# A minibinder against a helical face of an OmpH family protein

The target is an OmpH family outer membrane protein from Rhodobacterales: MRAFVRGVFIAATLSMTLPVAASAQDAATLRSPVLVVEPERLYRDSAFGQRISQDIAEQSAELARENRRIEAELEAEEKDLTEQRRTLEPAAFRELADAFDEKVRELRREQENKARAIIRQRETGLQEFLTAAAPVLEQMMQEAGAVVVLERQTVFLSLSAIDITEAALERINQEIGDGSAAPEE

The starting design is a 66-residue minibinder: MSSSRDRFDEILAAAERLLDRYEGSGQSDAAIVRRIWDELIPRAEDVEDLEDIEAAVELVWQALRR

Computed backbone of the complex, before any changes:
């Protein structure tokens, strides 16, 4: 949960005082061969990106709860095993101790796999978003007569009129929502 | 940026500091190791960090089971 928890990504209060600006009329009047977008801002502020962040936070919290439970269980079991050492034959104790150590390794491996899955989801979240949003951006390009959409940070200078980040965010939210819709058939 | 060995040394040092903190707690060795793991995992930035945490925790476990 490291980078996401530390992210001071205040849910961007991108001014949504633009119900008029959200009209299809305004989007239909933009004409430009080049458009500009901020893809990470688009991801971060979208319902899709916020769903990914929440999924990661929920999985991380569940993993932490599970780890605390495992900690308590292993504490009790190891203390019981230590008490039994006083009364068991050496070979019988060794067998139980070996089984306990294997259990510890197995539980660690299982939890490590869960942590790895969470990290992979964080690493791939932007790419998954851009793949899902691509048809929407392509449609906006066609409507504007554009042949290319550039990332804003790669552009030296541009007029704000061709920056479609806000309009794209609104349309992407309308068309793909948080991306959790029923699976396609 | 820093080499993967430098990153591992940072993670191992963090694990050792946590071990020092918890050795006097009365908890069993297995519980201490689980707690160290749980505290380090949020610091992982990528899969390589996770692998370094796994290695560091194993070293702590081996030290406790000596």
């Amino acid at each position: 949960m490291r980078a996401f928890v530390r992210g001071v990504f205040i849910a961007a209060t991108l001014s949504m005082t633009l119900p008029v600006a959200a009209s299809a009329q305004d989007a239909a009047t933009l004409r430009s061969p080049v458009l500009v977008v901020e893809p990470e801002r688009l991801y971060r502020d979208s319902a899709f990106g916020q769903r990914i962040s929440q999924d990661i936070a929920e999985q991380s919290a569940e993993l932490a709860r599970e780890n605390r439970r495992i900690e308590a269980e292993l504490e009790a079991e190891e203390k019981d095993l230590t008490e039994q050492r006083r009364t068991l034959e050496p070979a019988a104790f060794r067998e139980l101790a070996d089984a306990f150590d294997e259990k510890v390794r197995e539980l660690r491996r299982e939890q490590e796999n869960k942590a790895r899955a969470i990290i992979r989801q964080r690493e791939t979240g932007l790419q998954e978003f851009l793949t899902a949003a691509a048809p929407v951006l392509e449609q906006m390009m066609q409507e504007a007569g554009a042949v290319v959409v550039l990332e804003r940070q790669t552009v030296f200078l541009s007029l704000s009129a061709i920056d479609i980040t806000e309009a794209a965010l609104e349309r992407i939210n309308q068309e793909i929502g948080d991306g959790s819709a029923a699976p396609e058939e | 940026m820093s080499s993967s060995r430098d990153r591992f040394d940072e993670i191992l040092a963090a694990a050792e500091r946590l071990l020092d903190r918890y050795e006097g707690s009365g908890q069993s060795d297995a519980a201490i190791v689980r707690r160290i793991w749980d505290e380090l995992i949020p610091r992982a930035e990528d899969v390589e960090d996770l692998e370094d945490i796994e290695a560091a925790v194993e070293l702590v476990w081996q030290a406790l089971r000596r």

The target site is helical. Its nonpolar residues I70, L74, F100, V104 and L107 lie among acidic E71, E75 and E78 and basic R108, and the site continues past A115 and I119 to E123. The binder meets it with its second and third helices and adjoining loops. All structures here are computed, and every gain or loss in binding is a prediction rather than a measurement. Each candidate is built from the working design, the best so far, and compared with it.

## The second helix and its neighbors

R34K/I41T/E54T comes out far behind in the prediction. In the starting design, binder R34 hydrogen-bonds to target N67 and lies against I70 and E71. Binder I41 rests on target A115, and binder E54 forms a salt bridge with target R116. The candidate yields no reliable bound structure, so the loss cannot be assigned to any one change.

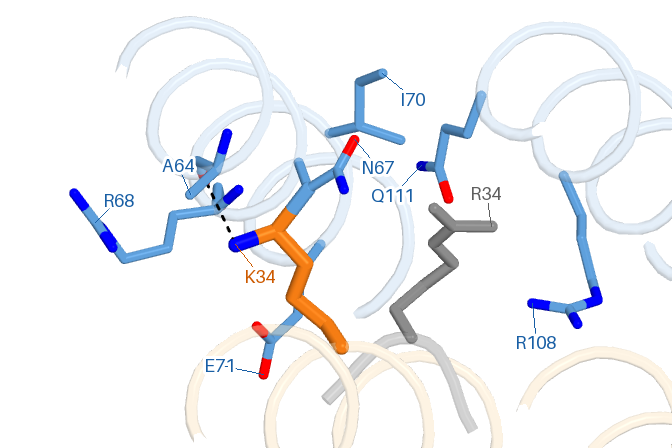
R34K near target N67, I70 and E71, with the old side chain in gray, the new one in orange and target residues in blue. Only one of the repeated predictions is pictured each time, with dashes for its possible hydrogen bonds; some don't hold up in repeat predictions, and the text doesn't count them.

With P42E, predicted affinity rises, and this becomes the working design. Neither residue holds a steady target contact in these models. Elsewhere, binder R35 gains a salt bridge to target E71 and binder V47 settles against target R116, while the E54 bridge and the contact of binder W37 with target A115 disappear. Proline lacks a backbone NH and strains helices, so replacing it may help the second helix take a better shape.

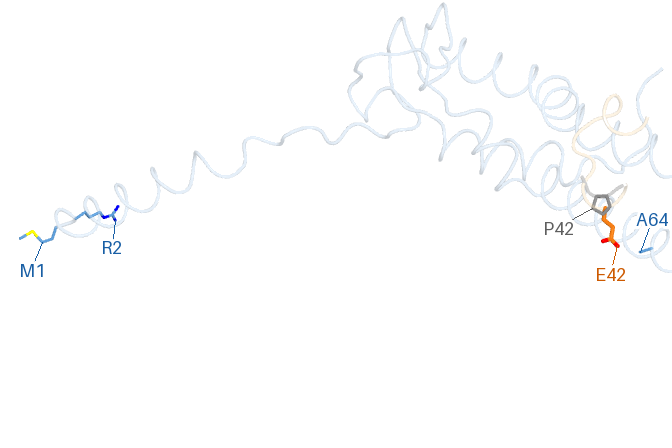
P42E, shown with target M1, R2 and A64.

D38R/V47P/E54Y is computed to be strongly unfavorable. Binder D38 had hydrogen-bonded to target N67, and binder V47 had leaned on target R116 and R120 while its backbone bonded to E123. No dependable complex emerges. Proline could disrupt that backbone bond, though the charge reversal at 38 and the bulky tyrosine at 54 may also contribute.

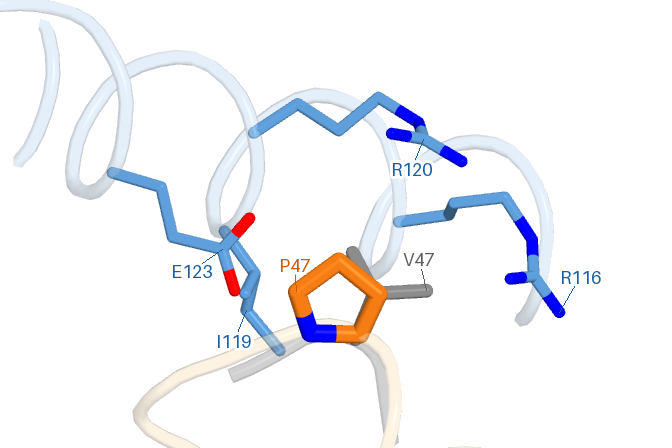
V47P laid onto the earlier design's pose, near target R116, I119 and E123.

Predicted affinity falls sharply with S28E/A30E/D46Q. Binder S28 had hydrogen-bonded to target E75 and E78, and binder A30 had fitted against target F100 with its backbone bonded to E78. Binder D46 had sat close to the like-charged target E123. The model cannot place this candidate with confidence. Two new carboxylates beside an acidic stretch of the target plausibly cause both repulsion and crowding.

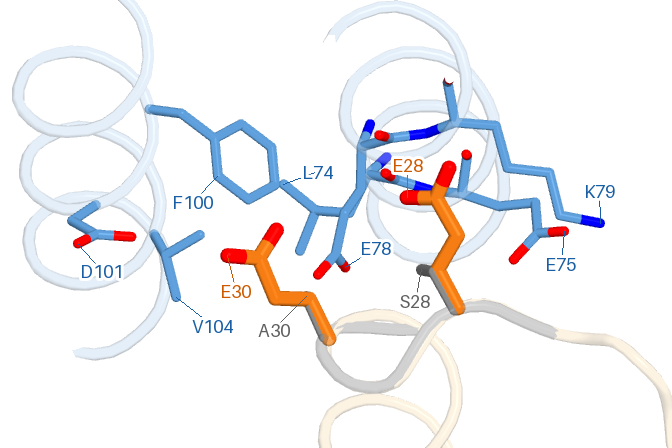
A30E and S28E laid onto the earlier design's pose, near target E75, E78 and F100.

## The patch around target I70, L74 and V104

A31N/R34K/D38Q comes out well behind in the prediction, by a large margin. In the working design, binder A31 touches target E75, and binder R34 and D38 both hydrogen-bond to target N67. The replacements are all polar, and no trustworthy pose remains to show what they do. R34K has now appeared in two poorly predicted candidates, but never alone.

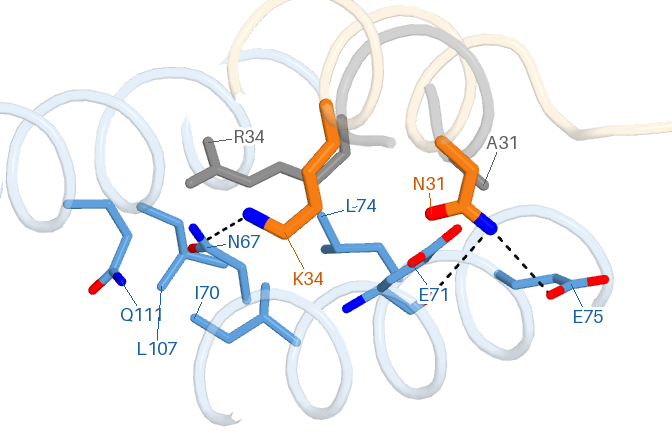
R34K and A31N, shown with target N67, I70, E71 and E75.

A31L/R34F/D38S is computed to be strongly favorable, and all three changes are carried forward. Binder L31 keeps the contact with target E75 and also reaches L74. Binder F34 gives up the hydrogen bond to target N67, stays against I70 and E71, and extends to V104, L107 and R108. Binder S38 hydrogen-bonds to target E71 in place of N67, and binder A30 now rests on target D101 and V104.

The likely explanation is that leucine and phenylalanine bury a nonpolar patch that alanine and arginine covered poorly. Serine also removes a negative charge near target E71. The changes arrive together, so their separate shares are unknown.

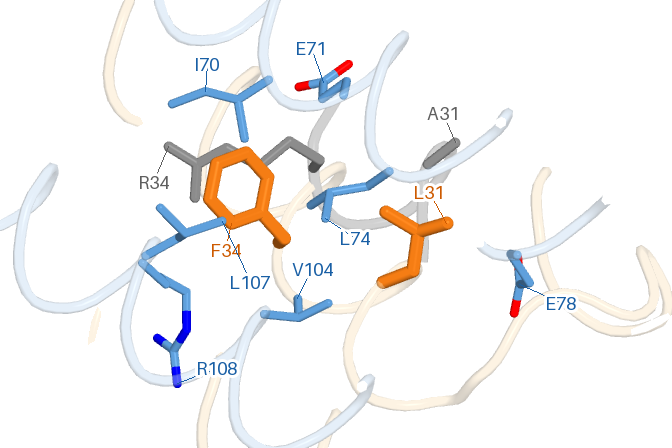
R34F and A31L, shown with target I70, E71, L74, V104 and L107.

V33I leaves predicted affinity essentially unchanged and is not kept. Valine and isoleucine both only graze target R108, so the extra carbon appears to find little to bury.

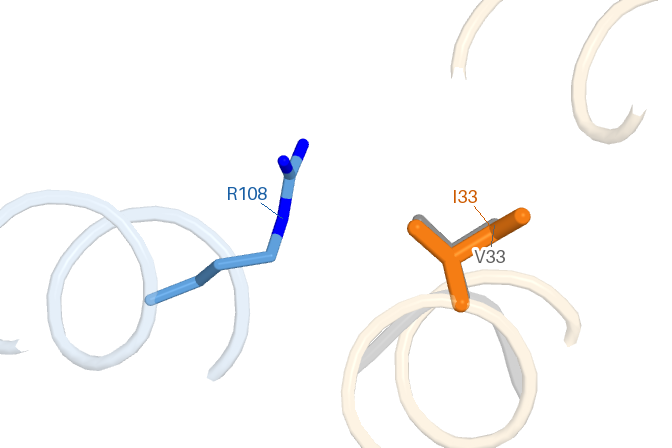
V33I beside target R108.

For S28A/L31H/L50M, predicted affinity falls steeply, and no convincing complex is obtained. Alanine removes the hydroxyl that binder S28 offered to target E78. Histidine puts a polar ring where binder L31 covered target L74. Methionine is a more flexible substitute for binder L50, which lay across target A115, R116 and I119. Any of these could contribute.

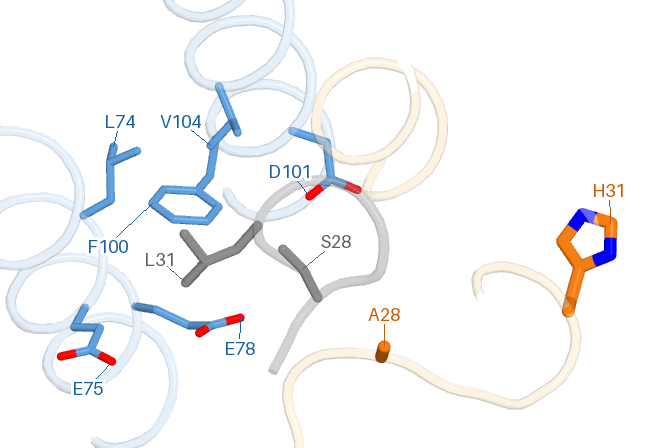
L31H and S28A laid onto the earlier design's pose, near target L74, E75 and E78.

V33I/F34H/E45Q comes out far behind in the prediction. Binder H34 still meets target E71, V104 and R108, but loses the contacts F34 made with I70 and L107. Binder Q45 keeps the backbone hydrogen bond to target R122, and V33I was neutral alone. This points to F34H as the probable cause, since a smaller, more polar ring covers less of the hydrophobic patch.

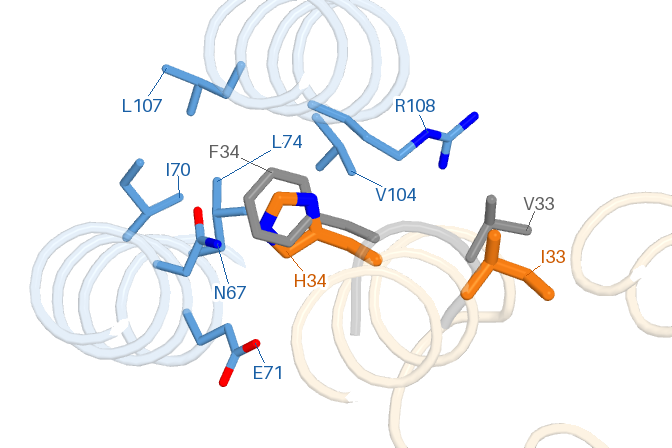
F34H and V33I, shown with target I70, V104, L107 and R108.

## The charged rim and the binder's loops

V47D is computed to be about neutral and is not adopted. The binder backbone at 47 hydrogen-bonds to target E123 with either residue. Aspartate brings a like charge close to E123 at no evident cost, perhaps because this edge is exposed to solvent.

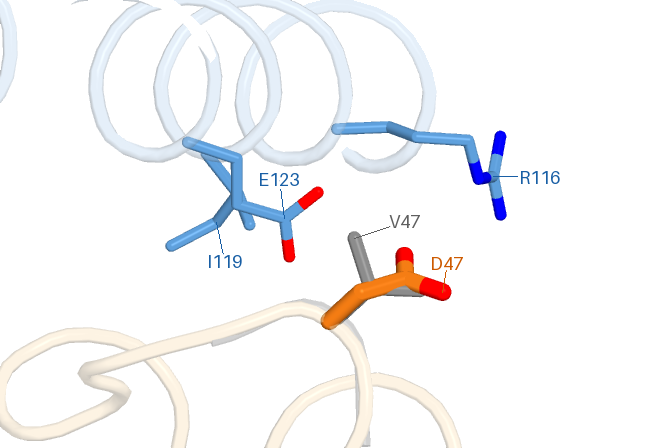
V47D near target R116, I119 and E123.

E42Q comes out level in the prediction, so glutamate stays. In the current working design, binder E42 lies on target A64 and forms a salt bridge with R68, whereas glutamine only brushes A64. The bridge therefore seems dispensable, consistent with the earlier gain from P42E coming from the removal of proline.

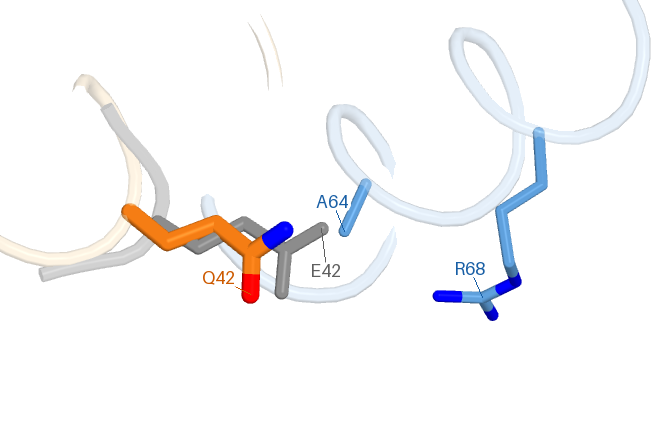
E42Q beside target A64 and R68.

G26A/R35V/D46L is computed to be highly unfavorable and gives no credible bound pose. Binder R35 had lain against target E71 and formed a salt bridge with E75, while binder G26 and D46 made little or no target contact. Valine removes a positive charge from an acidic surface and is a weaker helix former. The two loop changes might also disturb the binder's turns.

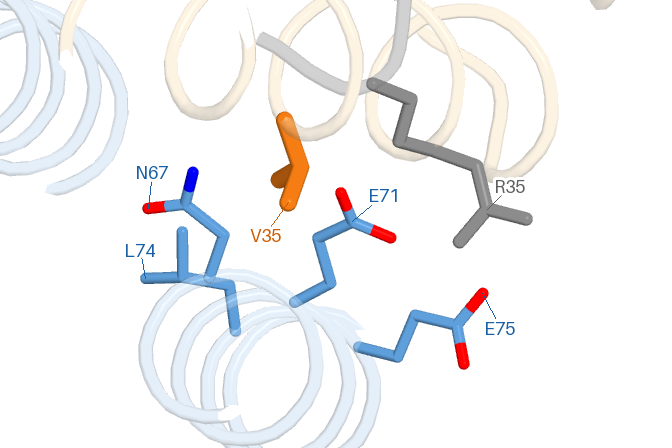
R35V laid onto the earlier design's pose, near target E71 and E75.

With L31Y/D46M/E54D, predicted affinity falls, though less severely. Binder Y31 retains target L74 and E75 and adds E71, but the bridge from binder R35 to target E75 is lost. Binder M46 remains peripheral, and binder D54 stays near the like-charged target E112. The larger ring may displace R35, although no change is tested separately here.

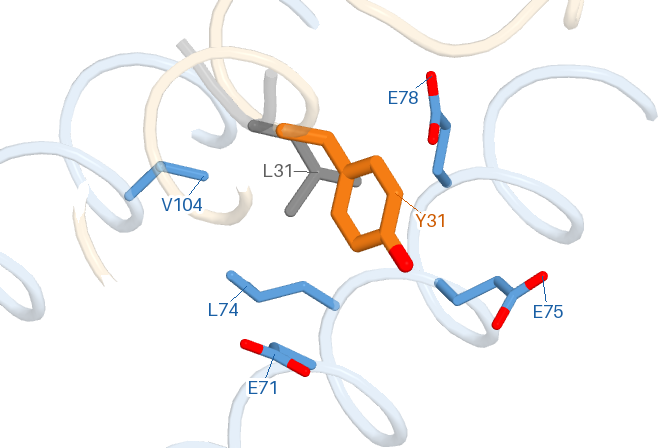
L31Y, shown with target E71, L74 and E75.

Q27Y/I41V/V47R comes out ahead in the prediction and becomes the working design. Binder Q27 had only skimmed target E78, whereas Y27 lies against E75 and hydrogen-bonds to it. Binder R47 forms a salt bridge with target E123 in place of the backbone bond, and position 41 remains marginal. Binder F34 also gains target Q111, and binder W61 gains target R105. New partners for acidic residues at both ends of the site plausibly explain the gain, but neither is isolated.

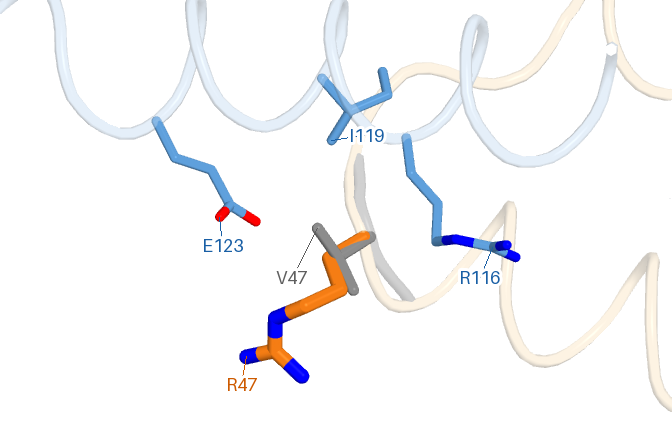
V47R near target R116, I119 and E123.

E54K makes no appreciable difference to predicted affinity and is not retained. Binder E54 sits near the like-charged target E112 while bridging to R116. Lysine ends that repulsion but faces the positive R116, which pairs with binder E51 instead. These effects appear to cancel.

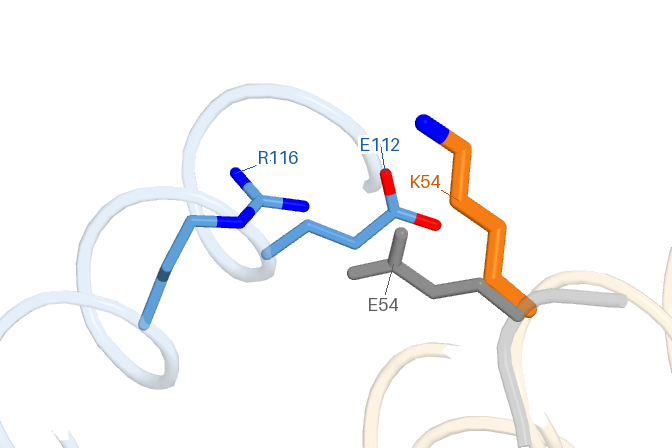
E54K, shown with target E112 and R116.

## The interface as a whole

The best design carries Q27Y/A31L/R34F/D38S/I41V/P42E/V47R. It comes out far ahead of the starting design in the prediction, with a confidently modelled interface.

Its sequence is: MSSSRDRFDEILAAAERLLDRYEGSGYSDALIVFRIWSELVERAEDREDLEDIEAAVELVWQALRR

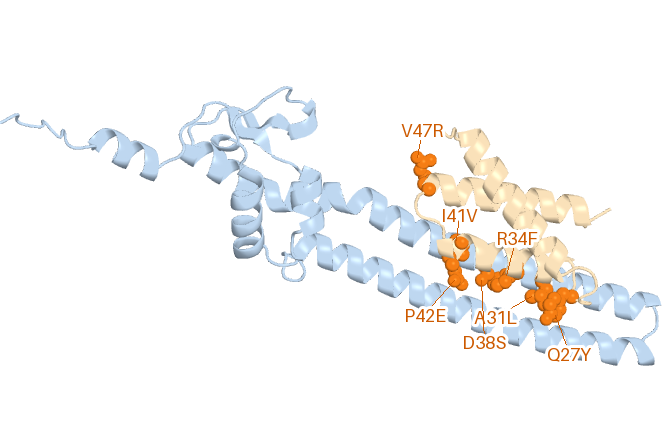
The final complex, with the target in pale blue, the binder in pale orange and side chains that differ from the start as orange spheres.

The predictions favor a nonpolar center. Binder position 34 suits a hydrophobic aromatic ring spanning target I70, V104 and L107, with leucine at 31 over target L74 and a small alanine at 30 against V104. Binder W37, on target R108, Q111 and E112, and binder L50, on target A115, R116 and I119, extend the packing, though W37 is never varied and L50 only alongside other changes.

Around that center, the predictions favor hydrogen-bond donors and positive charge facing the target's glutamates: binder Y27 at E75, S28 at E78, S38 and R35 at E71, and R47 at E123. Support for these comes from combined changes. Binder position 42 does well with glutamate or glutamine, and the single changes tried at 33 and 54 matter little.

The predictions argue against proline at binder position 42 and, less certainly, at 47. Also best avoided, on the evidence of combined changes, are histidine, asparagine or tyrosine at 31, lysine or histidine at 34, valine at 35, and glutamates at 28 and 30 beside the target's acidic stretch.